Minibinder variants against the tail assembly chaperone protein

Target, tail assembly chaperone protein: MDKKLLDALAAKAEQRKADKAKAKQFEVGGQMLDFVKIGHTAQLDAYEAFIEASGNVSTSLSIAAQVIYDCCPALQEPALHAALGITDPYDTVWALMSVREVNVLGQQIFAWLELLPEDENAKAEQDPAKN
Starting binder, 73 residues: MSLEKLRGLSRRERRRIAERYRDFVLAIIDILEADGSPEAAEEAEEARRRLRRFARLVREADPELAEEIFGGR

Predicted starting complex, target first:
């Protein structure tokens, strides 16, 4: 096993630890799924989109569905899309969730992302995640 | 965020949005600067560019509000 491969595996192991520290569970379609915080630039993009959509319910719900999808690896699985007959990935959210559920979860995720006043996304110097 | 959208908001809504945007971006910058990696530094610079752009838009739409929220710059 060459050193380059060992370094890559070690980096992947460290990435997994960091990802778990960022994860939280939310309910989708009756199942508790892991949600992982998207990158900071993507968080800014989502927040800017929500601000622009202020006062437009349809647009706000569409953005909420996109954020739910982007934060949830399980919804991004190609096998799930194939099983549901989905061609537009964001339709995965609508196939599993009502408008009310998308609105509620979208607000919860938005709050979860906005509750990053500390270095929660910093590397693994934080306490081990219990989730 | 467009200037047209900001001008179309009430001052109360504009203040709420501008204060929240500032606080959110500054918190992200603090996290990124604490990381210290070159990648995090690049992301922090992008966040600062976005904050400066937003501050300019607020100043054009509501100069008094911009001074209250972004004053001292």
């Amino acid at each position: 096993m060459d050193k380059k491969l060992l370094d890559a595996l070690a980096a992947k192991a460290e990435q997994r630890k960091a990802d778990k520290a960022k994860a939280k569970q939310f309910e989708v379609g009756g199942q508790m799924l892991d949600f992982v915080k998207i990158g900071h630039t993507a968080q800014l993009d989502a927040y800017e989109a929500f601000i622009e959509a202020s006062g437009n319910v349809s647009t706000s719900l569409s953005i909420a569905a996109q954020v739910i999808y982007d934060c949830c690896p399980a919804l991004q699985e190609p096998a799930l899309h194939a099983a549901l007959g989905i061609t537009d990935p964001y339709d995965t959210v609508w196939a599993l969730m009502s408008v009310r559920e998308v609105n509620v979860l979208g607000q919860q995720i938005f709050a979860w992302l906005e509750l990053l006043p500390e270095d929660e996304n910093a590397k693994a110097e934080q306490d081990p995640a219990k989730n | 965020m467009s200037l047209e959208k900001l001008r179309g908001l009430s001052r109360r809504e504009r203040r709420r949005i501008a204060e929240r945007y500032r606080d959110f971006v500054l918190a992200i910058i603090d996290i990124l600067e604490a990381d210290g990696s070159p990648e995090a530094a690049e992301e922090a610079e992008e966040a600062r560019r976005r904050l400066r752009r937003f501050a300019r838009l607020v100043r054009e739409a509501d100069p008094e509000l911009a001074e209250e929220i972004f004053g001292g710059r």

Nothing here was measured in a lab: the structures are computed, and the effect of each mutation is called from how well a structure prediction model rates the interface it builds.

1. The first variant carries V25H. Val25 sits in the binder's second helix, where it makes only light contact with target Leu44. The mutation is predicted to be deleterious, and the starting design stays the incumbent. The model does not settle on a reliable placement for this variant, so there are no new contacts to read for His25. A likely reason is polarity: histidine is a poorer partner than valine for a greasy leucine.

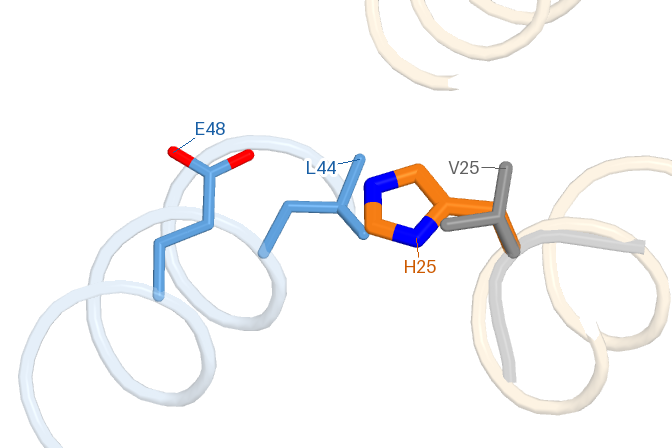
V25H on the binder, near target Leu44 and Glu48; the old side chain is gray, the new one orange and the target's residues blue. Only one of the repeated predictions is pictured each time, with dashes for its possible hydrogen bonds; the discussion ignores those that don't recur across predictions.

2. This variant combines M1F and R50V. Met1, in the loop at the binder's start, rests against target Ile51. Arg50, in the third helix, lies against target Leu44 and forms salt bridges with target Asp45 and Glu48. Together the two mutations are predicted to make binding worse, so the starting design is kept. The binding pose is again too uncertain to give contacts for Phe1 or Val50. Valine has no charge to offer the two target acids, which may account for part of the loss, but the pair cannot be separated here.

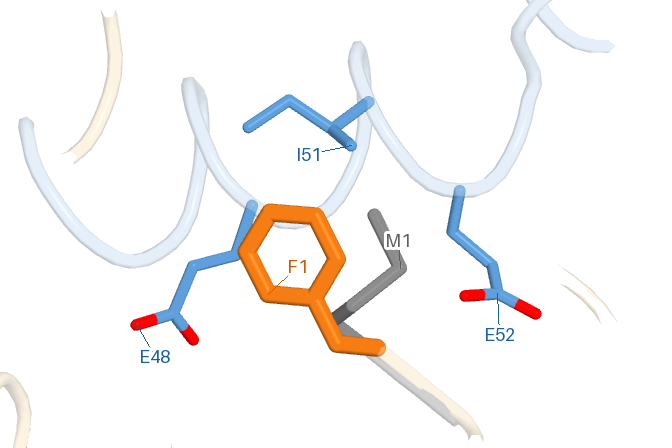
M1F on the binder, with target Glu48, Ile51 and Glu52.

3. Here I31H and D35N are made together, both in the second helix. Ile31 only grazes target His40, and Asp35 has no steady contact with the target. Predicted affinity is essentially unchanged, and neither mutation is carried forward. His31 now sits more fully against target His40, while Asn35 still has no steady partner. The extra contact brings no visible gain; perhaps a neighboring histidine is worth little more to His40 than the isoleucine was.

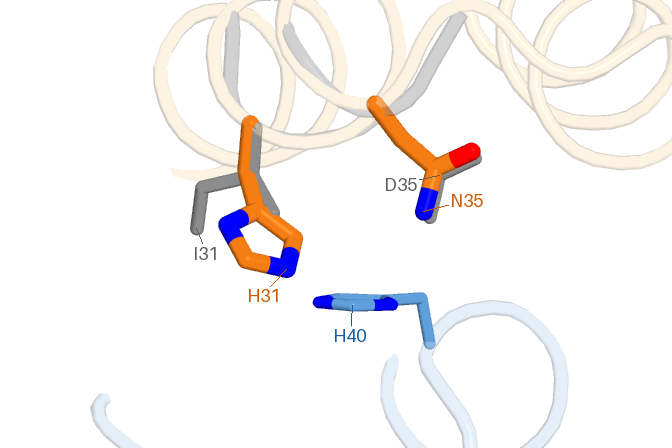
I31H and D35N on the binder, with target His40.

4. This variant has a single mutation, A27L. Ala27 is in the second helix and has no steady contact with the target. The change is predicted to be neutral, and the starting design remains the incumbent. Leu27 reaches just far enough to brush target Glu114. The pose also shifts, and binder Arg50 no longer lies against target Leu44. The added bulk is greasy and its new neighbor is charged, so it probably gains little from the meeting.

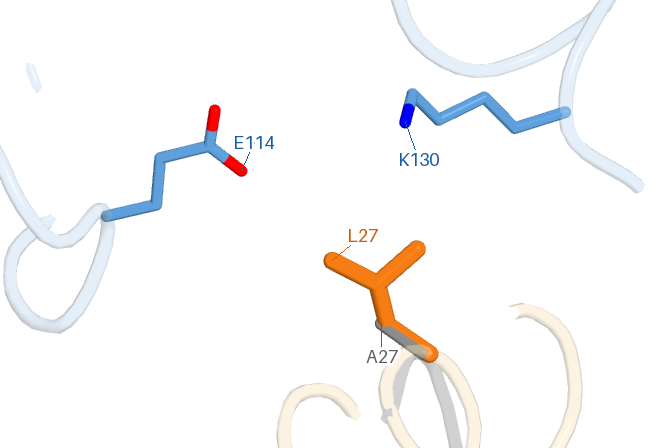
A27L on the binder, with target Glu114 and Lys130.

5. The next variant carries E43Q. Glu43, in the third helix, makes slight contact with target His40 and Thr41. The variant is predicted to bind about as well as the incumbent, which is still the starting design. Gln43 keeps the same two light contacts. Glutamine is close to glutamate in size but has no charge, so the negative charge at this position probably contributes little.

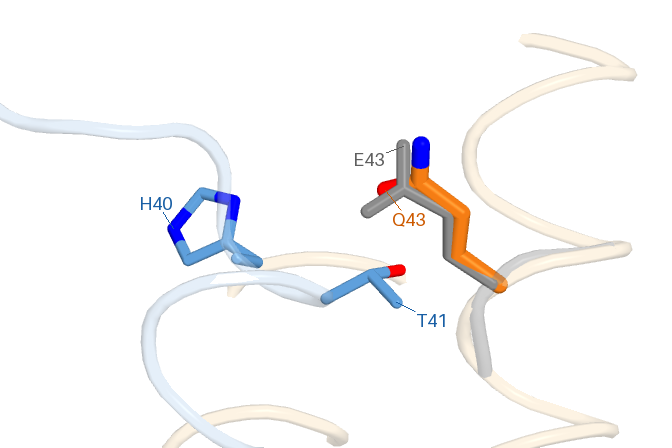
E43Q on the binder, with target His40 and Thr41.

6. E43D tests the same position in the other direction, keeping the charge but shortening the side chain by one carbon. The starting point is again Glu43 with its slight contacts to target His40 and Thr41. Predicted affinity is neither clearly higher nor clearly lower, and the mutation is not kept. Asp43 still grazes Thr41 but loses His40, as might be expected of a shorter side chain. Elsewhere, binder Arg20 comes to rest against target Pro117, with no evident benefit.

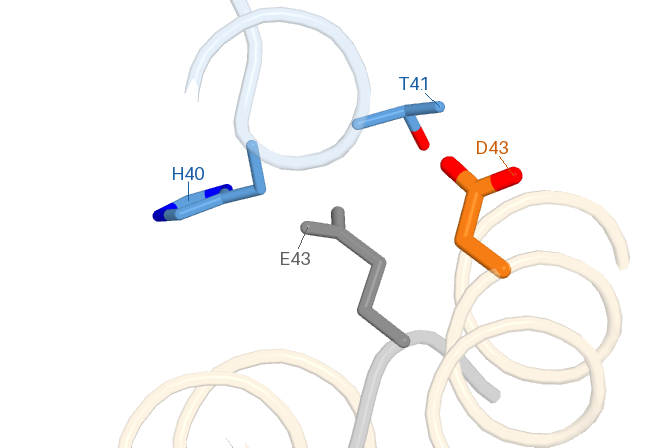
E43D on the binder, with target His40 and Thr41.

7. M1H and L32I are tried together. Met1 rests against target Ile51, and Leu32, toward the end of the second helix, covers target His40. The double variant is predicted to bind worse, and the starting design stays in place. No dependable pose emerges, so the contacts of His1 and Ile32 are unknown. Exchanging greasy methionine for polar histidine beside an isoleucine is a plausible source of trouble, but L32I could equally be responsible.

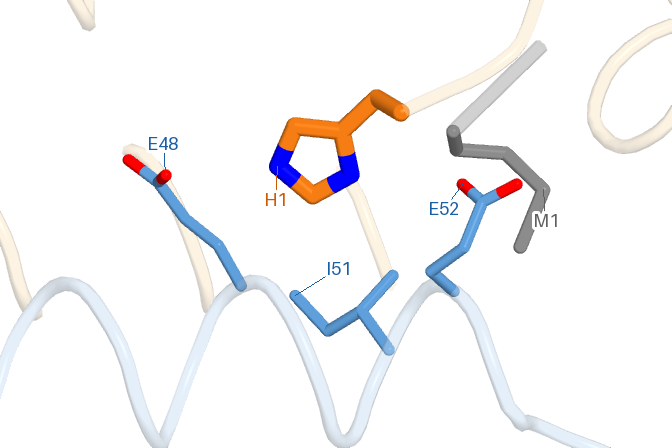
M1H on the binder, with target Glu48, Ile51 and Glu52.

8. This variant carries F24I. Phe24 sits in the second helix and spreads across four target residues: Gln43, Leu44, Tyr47 and Glu114. The mutation is predicted to be beneficial, and F24I is carried forward in a new incumbent. Ile24 touches fewer residues, Tyr47 and the loop residue Leu115, and binder Tyr21 loses its contact with target Ile51. The gain therefore does not come from more contact. Perhaps a smaller side chain that is still greasy fits better beside Tyr47 and Leu115.

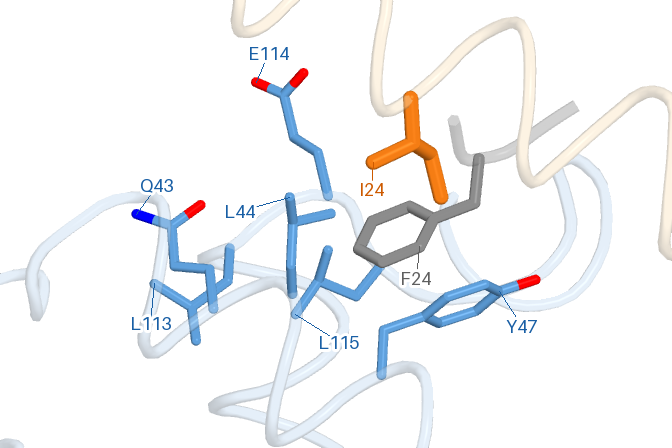
F24I on the binder, with target Gln43, Leu44, Tyr47, Leu113, Glu114 and Leu115.

9. Built on the F24I incumbent, this variant adds L32K and E43F. Leu32 covers target His40, and Glu43 makes slight contact with His40 and Thr41. The pair is predicted to be neutral overall, and the incumbent does not change. The binder adopts a different pose, in which Lys32 just reaches target Leu113 and Glu114 while Phe43 lies against His40, Gln43, Leu44 and Leu115. The large aromatic ring may make up for what is lost at position 32, though the pair alone cannot show this.

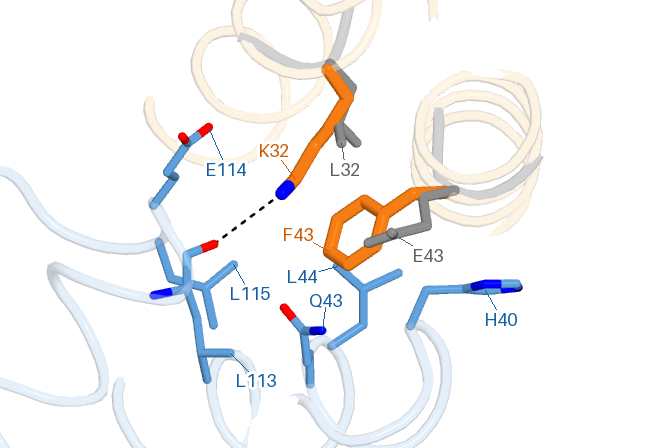
L32K and E43F on the binder, with target His40, Gln43, Leu44, Leu113, Glu114 and Leu115.

10. I24V returns to the position changed in the incumbent. Ile24 is in contact with target Tyr47 and Leu115. The variant comes out level with the incumbent in predicted affinity, so isoleucine stays. Val24 meets the same two residues. Valine is only one carbon smaller and just as greasy, which probably explains why so little changes.

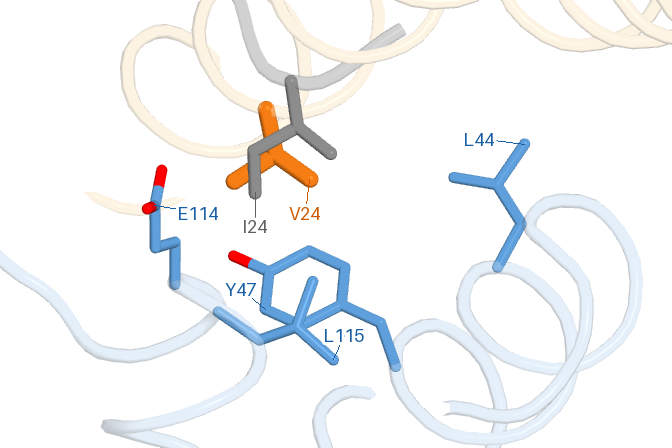
I24V on the binder, with target Leu44, Tyr47, Glu114 and Leu115.

11. The mutation here is R20G, in the second helix. In the incumbent, the side chain of Arg20 hydrogen-bonds to the backbone of target Glu114 and Leu116, in the loop. Predicted affinity is much higher with glycine, and R20G joins F24I in the new incumbent. Gly20 has only a faint contact with target Tyr47, so the contacts do not explain the gain; on paper, two hydrogen bonds have disappeared. One possibility is that removing a long, charged side chain makes room beside the greasy part of this loop.

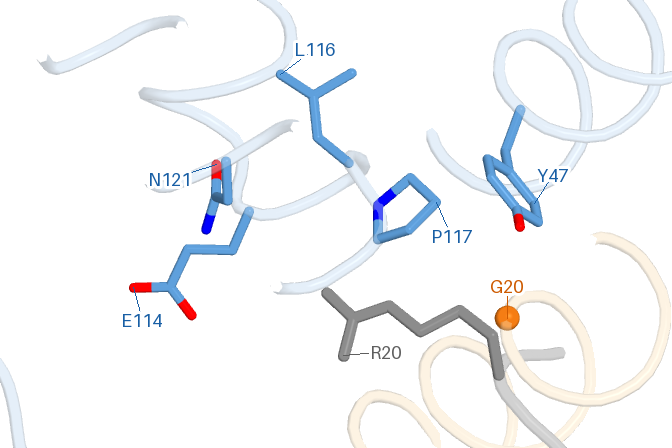
R20G on the binder, with target Tyr47, Glu114, Leu116, Pro117 and Asn121.

12. L32K is now tested without a partner, on the incumbent with F24I and R20G. Leu32 covers target His40. The variant is predicted to bind far worse, and leucine is retained. Lys32 still lies against His40, so the listed contacts do not account for the size of the drop. Replacing a greasy side chain with a charged one is the likeliest cause. The earlier neutral result for L32K came with E43F, in a different pose and with Arg20 still present.

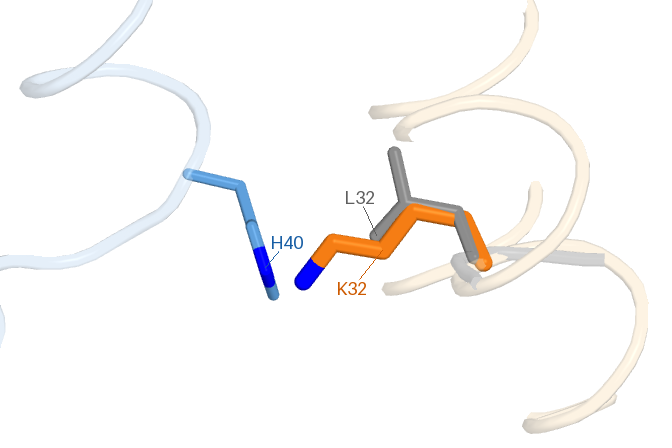
L32K on the binder, with target His40.

13. This variant pairs I31E with E43V. Ile31 grazes target His40, and Glu43 makes slight contact with His40 and Thr41. Together they are predicted to bind better, and both are carried forward, alongside F24I and R20G. Glu31 hydrogen-bonds to His40 but also lies near target Glu114, which carries the same negative charge. Val43 keeps the light contacts of the old glutamate, and binder Val25 now sits against target Leu44. The new polar contact with His40 may help, but no variant separates the two mutations.

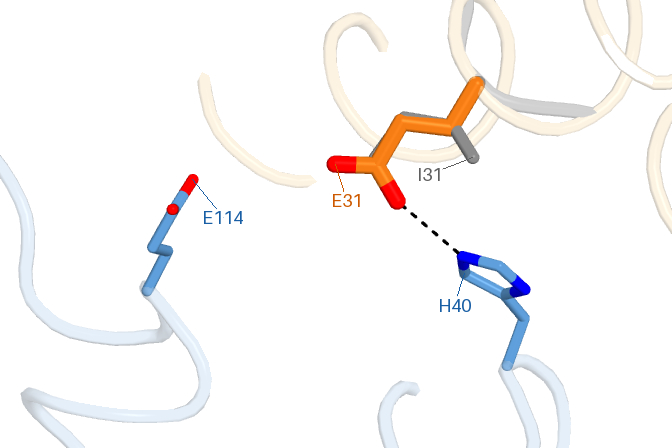
I31E on the binder, with target His40 and Glu114.

14. I24S tests position 24 again. In the current incumbent, Ile24 is in contact with target Tyr47, Leu115, Leu116 and Pro117, a wider reach than when it was first introduced. The mutation is predicted to be strongly deleterious, and isoleucine stays. Ser24 keeps only Tyr47 and loses all three loop residues. Serine is small and polar, so it probably cannot replace the greasy surface that isoleucine offers to this loop.

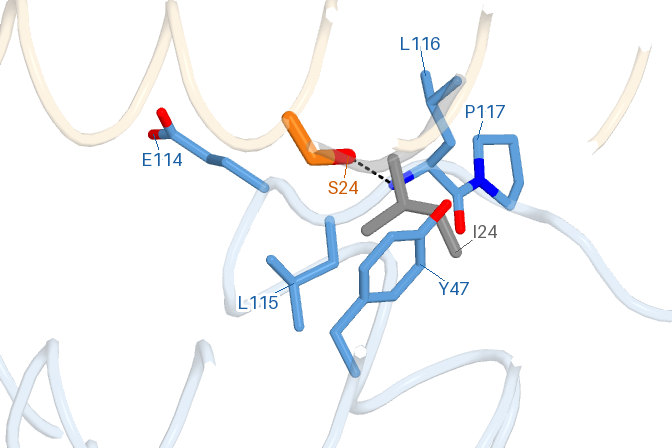
I24S on the binder, with target Tyr47, Glu114, Leu115, Leu116 and Pro117.

15. L32Y and R50L are combined in this variant. Leu32 covers target His40; Arg50 lies against target Leu44 and forms salt bridges with Asp45 and Glu48. Predicted affinity is far lower, and the incumbent keeps both original residues. The model finds no trustworthy pose, so the contacts of Tyr32 and Leu50 cannot be described. Leucine cannot form the salt bridges made by Arg50, which is a likely part of the loss, but the contribution of L32Y remains unknown.

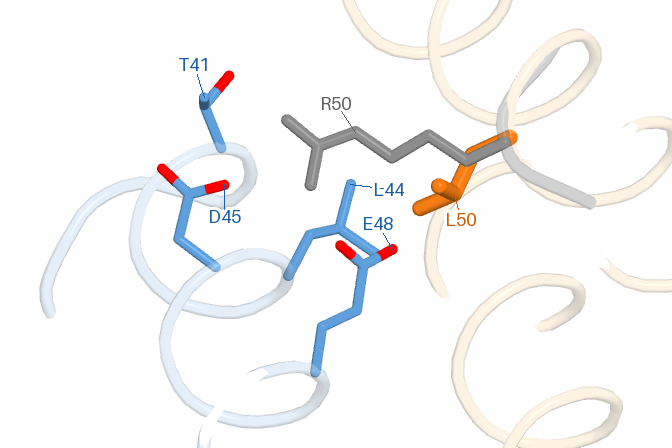
R50L on the binder, with target Thr41, Leu44, Asp45 and Glu48.

16. R16Q and E19D are both in the second helix. Arg16 has a faint contact with target Glu120, and Glu19 has no steady contact with the target. The double variant is predicted to bind about as well as the incumbent, so neither mutation is adopted. Gln16 loses the touch on Glu120, Asp19 gains nothing, and binder Lys5 no longer rests against target Ser54. Since the original contacts were so slight, there was probably little to lose.

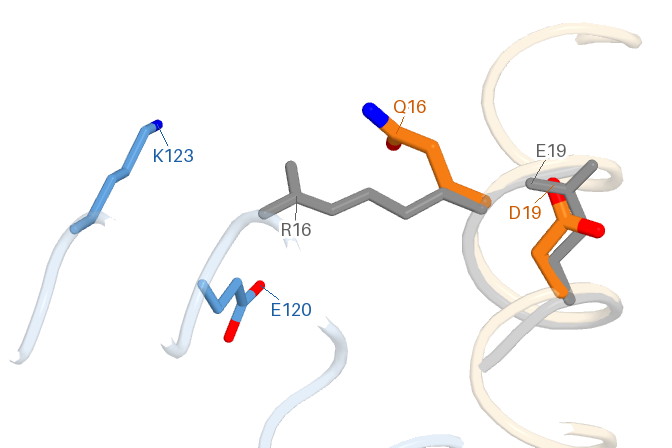
R16Q and E19D on the binder, with target Glu120 and Lys123.

The best design overall is therefore the incumbent carrying R20G, F24I, I31E and E43V. It is predicted to bind far better than the starting design, and the model is confident in its interface.

Final binder: MSLEKLRGLSRRERRRIAEGYRDIVLAIIDELEADGSPEAAEVAEEARRRLRRFARLVREADPELAEEIFGGR

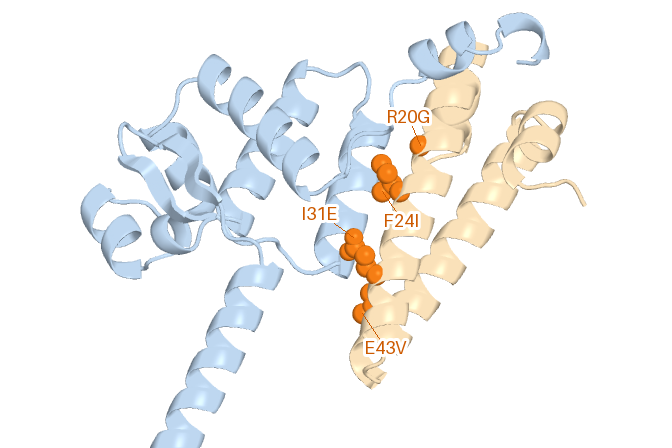
The whole final complex, with the target in pale blue, the binder in pale orange and the side chains that differ from the start shown as orange spheres.

What this target wants from a binder

The predictions favor a second helix with a greasy face. At position 24, a medium-sized greasy residue suits target Tyr47 and the loop from Leu115 to Pro117: isoleucine is favored over phenylalanine, valine is about equal, and serine is strongly disfavored. Leucine is the safest choice at position 32, over His40. Lysine alone is predicted to be very costly there, while isoleucine and tyrosine appear only in losing pairs. Val25 is better left greasy beside Leu44.

Position 50 favors arginine, which pairs with the acids Asp45 and Glu48. Both greasy replacements lose, though each was tested with a second mutation. Met1, against Ile51, is also best kept, with the same doubt.

Position 20 favors glycine over arginine by a wide margin, for reasons the contacts do not show. Glutamate at 31, facing His40, is promising but tested only together with E43V. Position 43 is tolerant, and so are the edge positions 16, 19, 27 and 35, where changes are predicted to do little.

Ser2, Lys5, Ile17, Tyr21 and Ile28 also line the final interface. Ser2 and Lys5 hydrogen-bond at Glu52 and Ser54, Ile17 covers Ile51, Tyr21 bonds with Tyr47 and Glu48, and Ile28 covers His40 and Leu44. None of them was varied, so keeping them is the cautious choice rather than a tested one.

The main things to avoid are polar or charged side chains at the greasy positions 24, 25 and 32, and the loss of the positive charge at 50. Counting contacts is a poor guide by itself: the mutations at 20 and 24 that are predicted to help both give some up.